The target is the ATP synthase epsilon chain from Planctomycetota.

Target sequence: MAESKNTFKCTIISPSGKLFDALAVNVNFIAHDGSVGVMAHHMPMLCELGIGIMEIQLPHSDIGESQKKYALIDGGFALIHSNMVNIIANDAVSGWDLKKEKFEILIDSNNKKIKELPESSGIRLRLIKKNTLLQKLLASS

Starting nanobody, numbered sequentially along the chain: QVQLVETGGGLVQPGGSLRLSCTASGFTLGDRLITWYRQAPGKQRELVAVIFEPYGLTNYTDSVRGRFTISRDNTKNMVYLQMNSLKPEDTAVYYCNVFGNDSWGQGTQVTVSS

Modelled complex:
Amino acid sequence: MAESKNTFKCTIISPSGKLFDALAVNVNFIAHDGSVGVMAHHMPMLCELGIGIMEIQLPHSDIGESQKKYALIDGGFALIHSNMVNIIANDAVSGWDLKKEKFEILIDSNNKKIKELPESSGIRLRLIKKNTLLQKLLASS
Amino acid sequence: QVQLVETGGGLVQPGGSLRLSCTASGFTLGDRLITWYRQAPGKQRELVAVIFEPYGLTNYTDSVRGRFTISRDNTKNMVYLQMNSLKPEDTAVYYCNVFGNDSWGQGTQVTVSS
Repeated sequence: MAESKNTFKCTIISPSGKLFDALAVNVNFIAHDGSVGVMAHHMPMLCELGIGIMEIQLPHSDIGESQKKYALIDGGFALIHSNMVNIIANDAVSGWDLKKEKFEILIDSNNKKIKELPESSGIRLRLIKKNTLLQKLLASS
Repeated sequence: QVQLVETGGGLVQPGGSLRLSCTASGFTLGDRLITWYRQAPGKQRELVAVIFEPYGLTNYTDSVRGRFTISRDNTKNMVYLQMNSLKPEDTAVYYCNVFGNDSWGQGTQVTVSS
């Protein structure tokens, strides 16, 4: 029987508010230098986040209810300690409660910025990647 | 109610330095995760630096790494942000907060201009 021993609290906040606050059995996120997977009772760490899709595995797994949630995280910090994962995102987009129109607005805003940047710009490359991830997140919703 | 007050902002020339302070009143900082943010006019509030003292952990966004230093004085219940080599793009209102708190202070204005 899976109990609270196999879960941890996962919280995601950004400057615009709280995106997620619930129990999880596993999360995967993209740190600045690679992918990080966390399960319950992980050792303490504080790492810088890159840009990528964070995957959250929810604990409720009775008949047919295995559930994963996805969010785009673009920079920030992750603190793991005391059986908690605290994500402080510079920008975050949920994959579970946003409508198509919101994704289109975000993508269009980024496309306008991309038009104004040199082809070799690291910022331009990051925005292109962000739009690819936003489209992937939208397709999975 | 958690209350944090930001001070130490001002007008400074490019290349200059400022030290910001974040004072907690009515509670102790304890094992809280403390974050500095900033908000430039017309932009969203963005992360700057974070400190989690129980393990001596700090981290910074790339735009300030090597120039800014976050630190904490538990005897004074304060967190500091030492800002060196300031650039015009550092101009913003700076805020501190604790993880999970949805109330914001007034912030402290930093202006980097020649």

All structures and shifts in binding described here are a computational model's predictions, and none has been measured.

The first step is F52L/T58Q, in the binder's CDR2, and computed binding goes down sharply. Originally F52 rests against L79 and H81 on a target strand, while T58 only grazes target L46. The model cannot place the variant with confidence, so there are no new contacts to inspect. Losing the flat aromatic ring is a plausible cause, but this pair cannot separate the two changes. The starting sequence remains the working design.

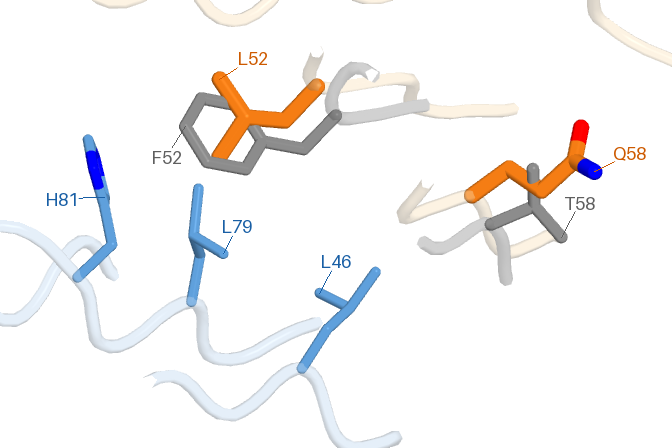
F52L/T58Q near target L46, L79 and H81, with old side chains in gray, new ones in orange and target residues in blue. These views use one predicted model apiece and draw its polar contacts as dashes; the description keeps to bonds found in a majority of the models.

Next comes F52H/Y55T, also in CDR2, which leaves computed binding about level. Histidine keeps the contacts F52 has with target L79 and H81, perhaps because it is also a flat ring. Y55 lies against P44 in a target loop, whereas the shorter threonine meets H81 instead. Elsewhere, binder N59 gains a hydrogen bond to the backbone of target L46, and binder D62 a backbone hydrogen bond with target E48. None of this adds up to a gain, and the pair is dropped.

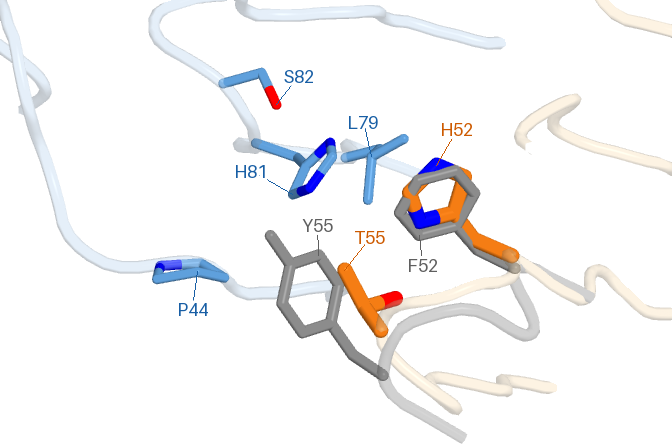
F52H/Y55T with target P44, L79, H81 and S82.

With L33G, in CDR1, computed binding goes down. The leucine covers target L79 and I88, both hydrophobic strand residues, and glycine has no side chain to do that job. Binder F99 picks up L79 but lets go of target T11 and I13. Other new contacts, including binder W104 against target P15, do not make up the difference. The likely lesson is that this patch needs covering from position 33, so L33 stays.

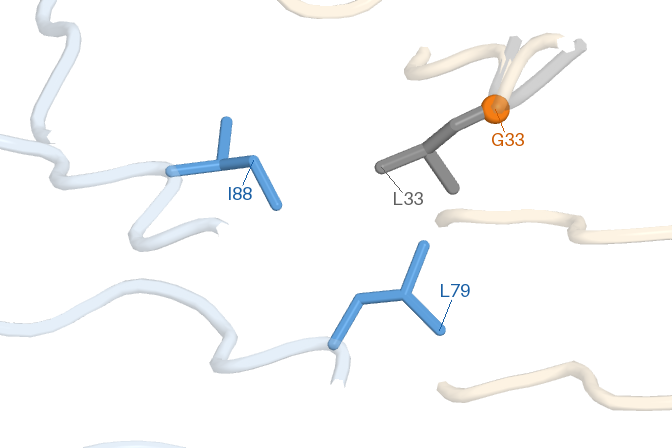
L33G beside target L79 and I88.

T35S/F52Y makes no real difference to computed binding. In CDR1, serine gives up the faint contact T35 has with target I88. Tyrosine at 52 still lies against target L79 and H81, and adds a hydrogen bond to H81. Again a ring is accommodated here, though the extra bond brings no net benefit in this pair. Neither change is kept.

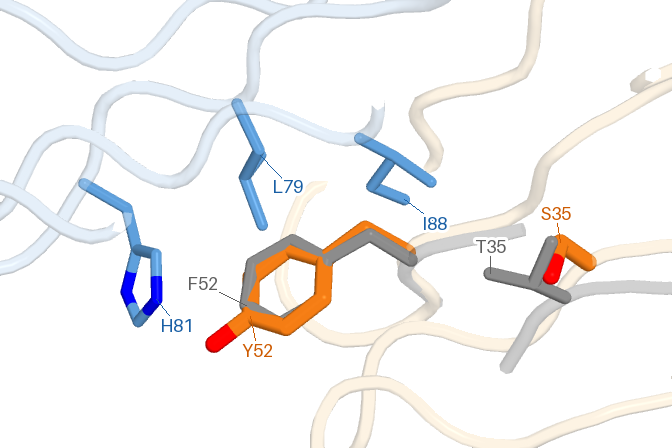
T35S/F52Y with target L79, H81 and I88.

After N59I, in CDR2, computed binding is essentially unchanged. Isoleucine sits against target L46 and F77, just as asparagine does. A hydrophobic side chain should suit those neighbors, but the surrounding contacts shift. The binder's framework L47 loses its backbone hydrogen bond to target N90, while binder G100 gains one with target K18. The gains and losses may simply cancel, and N59 is retained.

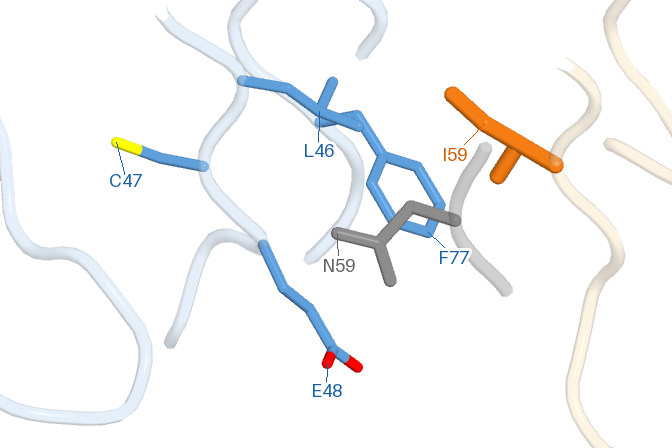
N59I near target L46, C47, E48 and F77.

The next step, L57P, sends computed binding far down. L57 in CDR2 normally leans on target L46, and with proline the model finds no trustworthy arrangement of the complex. Proline restricts the backbone and removes its amide hydrogen, so it may distort the stretch that also carries binder F52 and N59. The change is discarded.

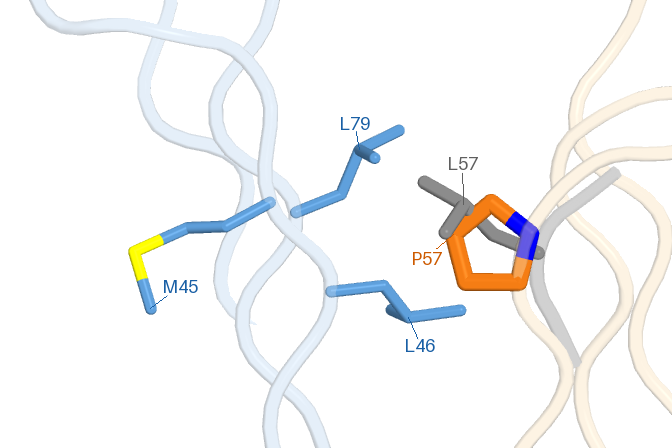
L57P laid onto the earlier design's pose, with target M45, L46 and L79.

For Y55Q, computed binding holds steady. Glutamine reaches target P44 as tyrosine does. Together with the earlier threonine variant, this suggests that position 55 does not need an aromatic ring. The working design is still the starting sequence.

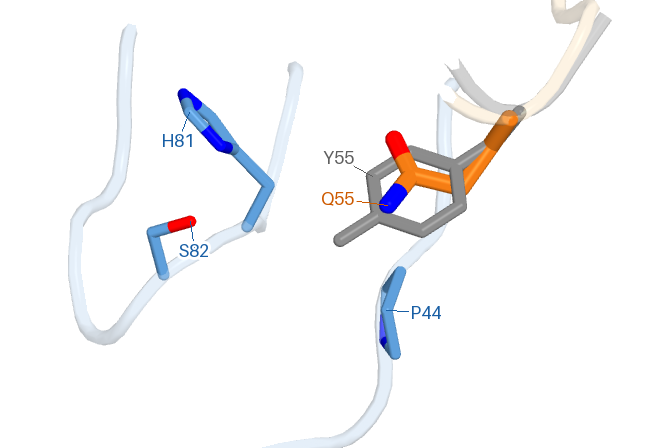
Y55Q with target P44, H81 and S82.

Now F52L is tried alone, and computed binding goes down steeply. Once more, replacing the ring that lies against target L79 and H81 leaves no reliable model of the complex. This change is therefore enough to account for the first step's drop. Since histidine and tyrosine are tolerated in their respective pairs, the site seems to want a flat aromatic shape more than hydrophobicity as such. F52 stays.

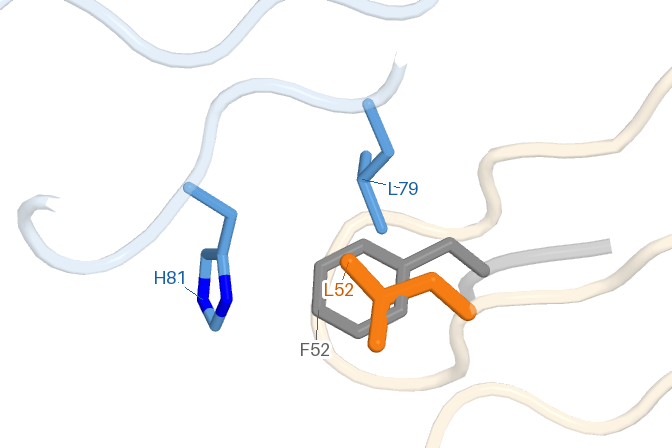
F52L beside target L79 and H81.

L33Q/N59M leaves computed binding about where it was. Glutamine preserves the contacts of L33 with target L79 and I88 and adds a hydrogen bond to target N86. Unlike glycine, it presumably has enough length to cover the patch, despite its polar tip. Methionine at 59 keeps target L46 and F77 and extends to C47 and E48. The wider contact brings no overall gain, so the pair is set aside.

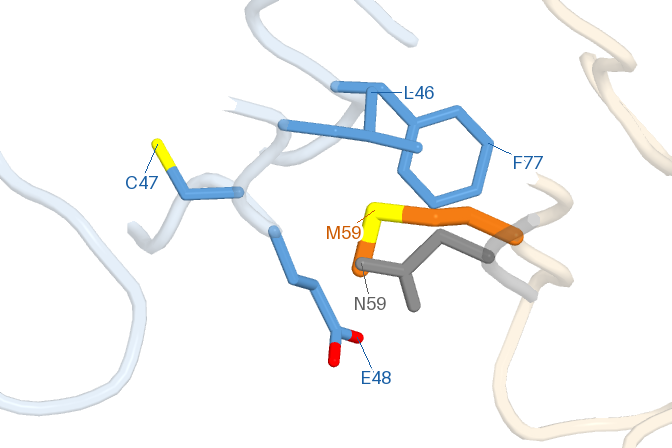
The N59M change with target L46, C47, E48 and F77.

With L33S/F99L, computed binding goes down a long way. In the working design, L33 covers target L79 and I88, and F99 in CDR3 spans target T11, I13, N86 and I88. The variant has no dependable predicted placement. Both changes shrink side chains that meet I88, which may leave that area too exposed. A problem with serine would fit the glycine result, but neither change is isolated here, and neither is kept.

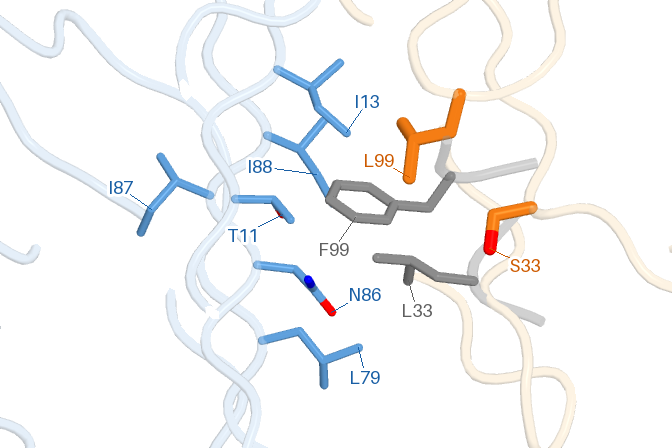
L33S/F99L with target T11, I13, L79, N86, I87 and I88.

Then comes T35L, in CDR1, and computed binding goes up. Like threonine, the leucine only brushes target I88 in this model. Binder Y55 gains contact with target H81, and the hydrogen bonds from binder N59 to target L46 and binder D62 to target E48 appear. All of these also turn up in steps that bring no gain, so the contacts do not really explain the result. A larger nonpolar side chain may fill the space beside I88 better. The T35L variant becomes the working design.

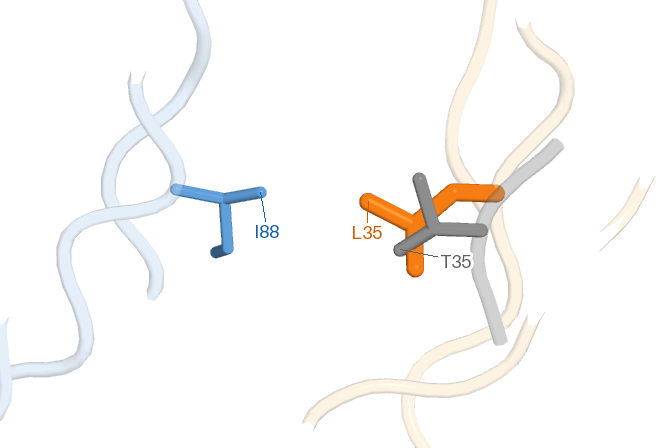
T35L next to target I88.

On that background, L57M/N101P makes computed binding go up again. Methionine lies against target M45 and L46, as L57 does in the working design, and its flexible chain may fit them more comfortably. Position 101 in CDR3 has no consistent target contact as either asparagine or proline, although proline could stiffen the loop. The contacts do not show which change matters. Both are carried forward alongside T35L.

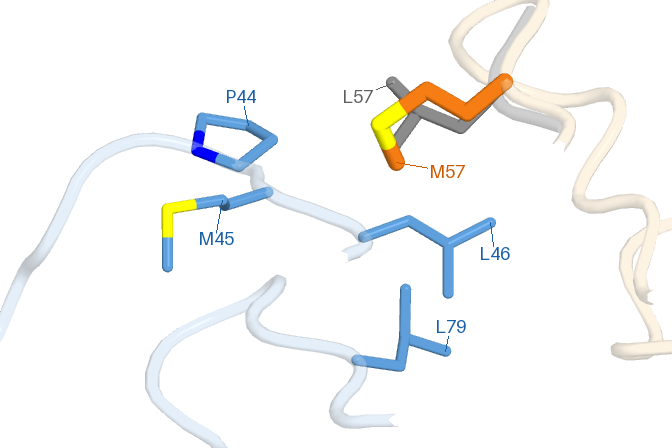
The L57M change with target P44, M45, L46 and L79.

Y55R follows, and computed binding goes down. Tyrosine now touches both target P44 and H81, while arginine keeps only P44. That loss may contribute, but glutamine also touches only P44 and is tolerated in the starting background. The positive charge or greater length of arginine may therefore be the problem. Y55 is retained.

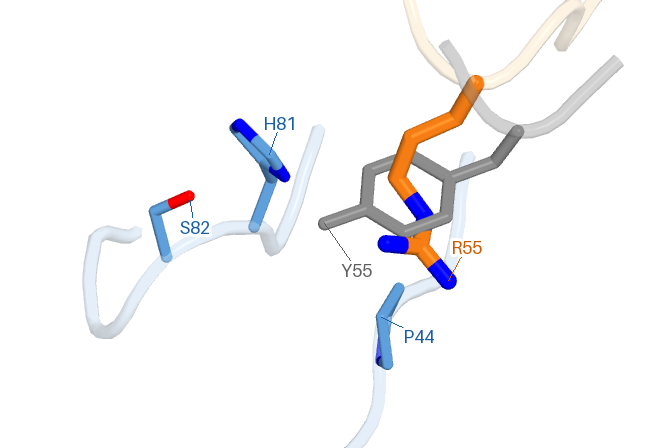
Y55R with target P44, H81 and S82.

Under L35I/N59Y, computed binding goes down heavily. L35 now rests properly against target I88, whereas isoleucine only skims I13 and I88. Tyrosine at 59 keeps target F77 and reaches E48 and G76, but loses L46, including the hydrogen bond to its backbone. Binder L47 and D62 also lose their backbone hydrogen bonds with target N90 and E48. Isoleucine and methionine are tolerated at 59 earlier, so the bulky ring may be pushing this region out of place, though L35I could share the blame. The pair is dropped.

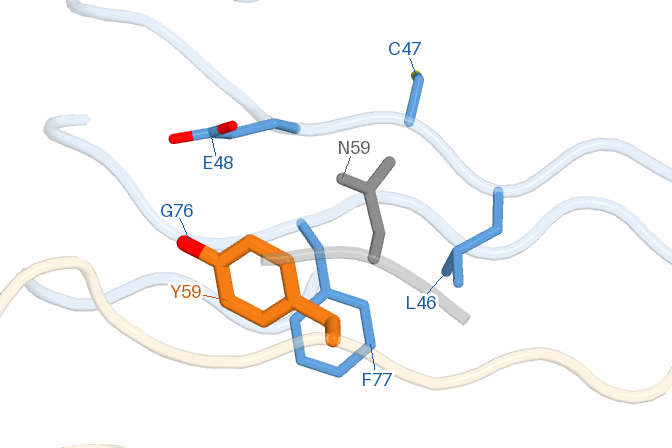
The N59Y change with target L46, C47, E48, G76 and F77.

T58I has no appreciable effect on computed binding. Threonine and isoleucine both make only glancing contact with target L46, so the added hydrophobicity probably has little to act on. T58 stays.

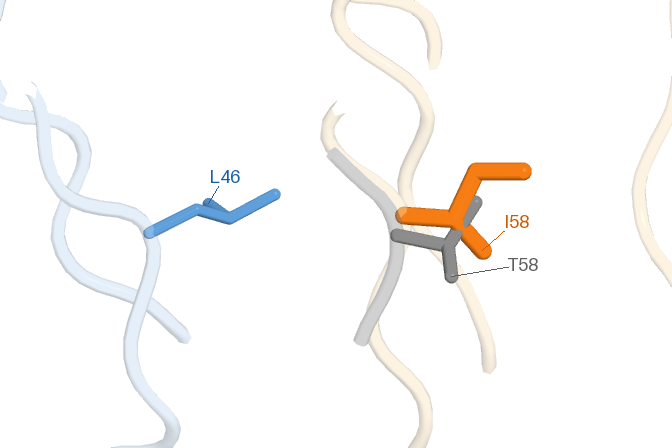
T58I near target L46.

With F99L/P101N, computed binding goes up. Leucine keeps the contacts of F99 with target N86 and I88 but gives up I13. Position 101 returns to asparagine and still makes no lasting contact. A smaller residue at 99 might fit better now that L35 also meets I88, but the contacts do not establish this, and the two changes are not separated. The result does show that L99 can be accommodated, in a background that has L33, L35 and M57. Both changes are kept.

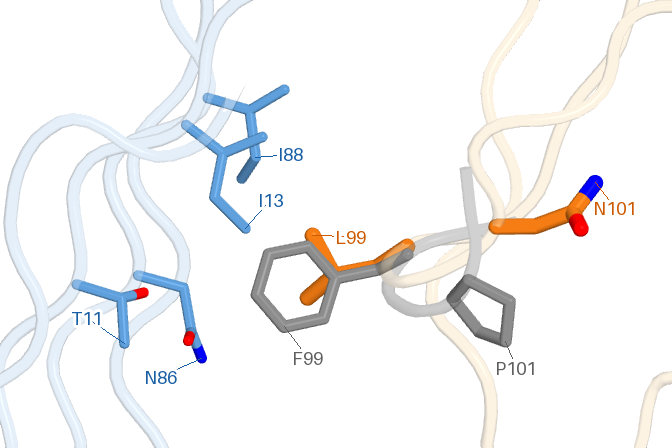
F99L/P101N with target T11, I13, N86 and I88.

That working design is the best overall. It differs from the start by T35L/L57M/F99L, its computed binding is far higher, and its interface is predicted with confidence.

Final sequence: QVQLVETGGGLVQPGGSLRLSCTASGFTLGDRLILWYRQAPGKQRELVAVIFEPYGMTNYTDSVRGRFTISRDNTKNMVYLQMNSLKPEDTAVYYCNVLGNDSWGQGTQVTVSS

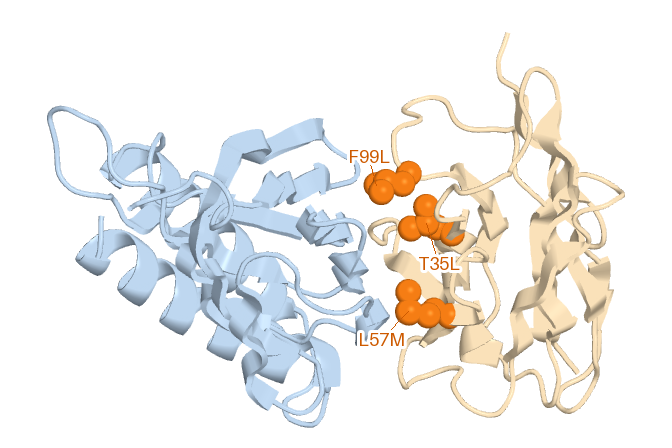
The whole final complex, with the target in pale blue, the binder in pale orange and side chains that differ from the start as orange spheres.

For this target, the predictions favor mostly nonpolar coverage of the strand residues L46, F77, L79 and I88. Binder leucines at 33, 35 and 99 gather around I88, with the clearest individual gain coming from L35. Position 33 appears to need length, with glutamine tolerated, and position 52 an aromatic ring against target L79 and H81. A flexible hydrophobic residue at 57 suits target P44, M45 and L46, while binder L47, V50 and N59 cover F77. The final model also has hydrogen bonds from binder L47, N59 and D62 to target N90, L46 and E48 respectively, and a salt bridge from binder R65 to target E48, all plausibly worth preserving. Positions 55 and 58 allow some variety.

The predictions argue against leucine at 52, proline at 57, glycine at 33 and arginine at 55. Serine at 33, isoleucine at 35 and tyrosine at 59 also deserve caution, although each appears only as part of a pair.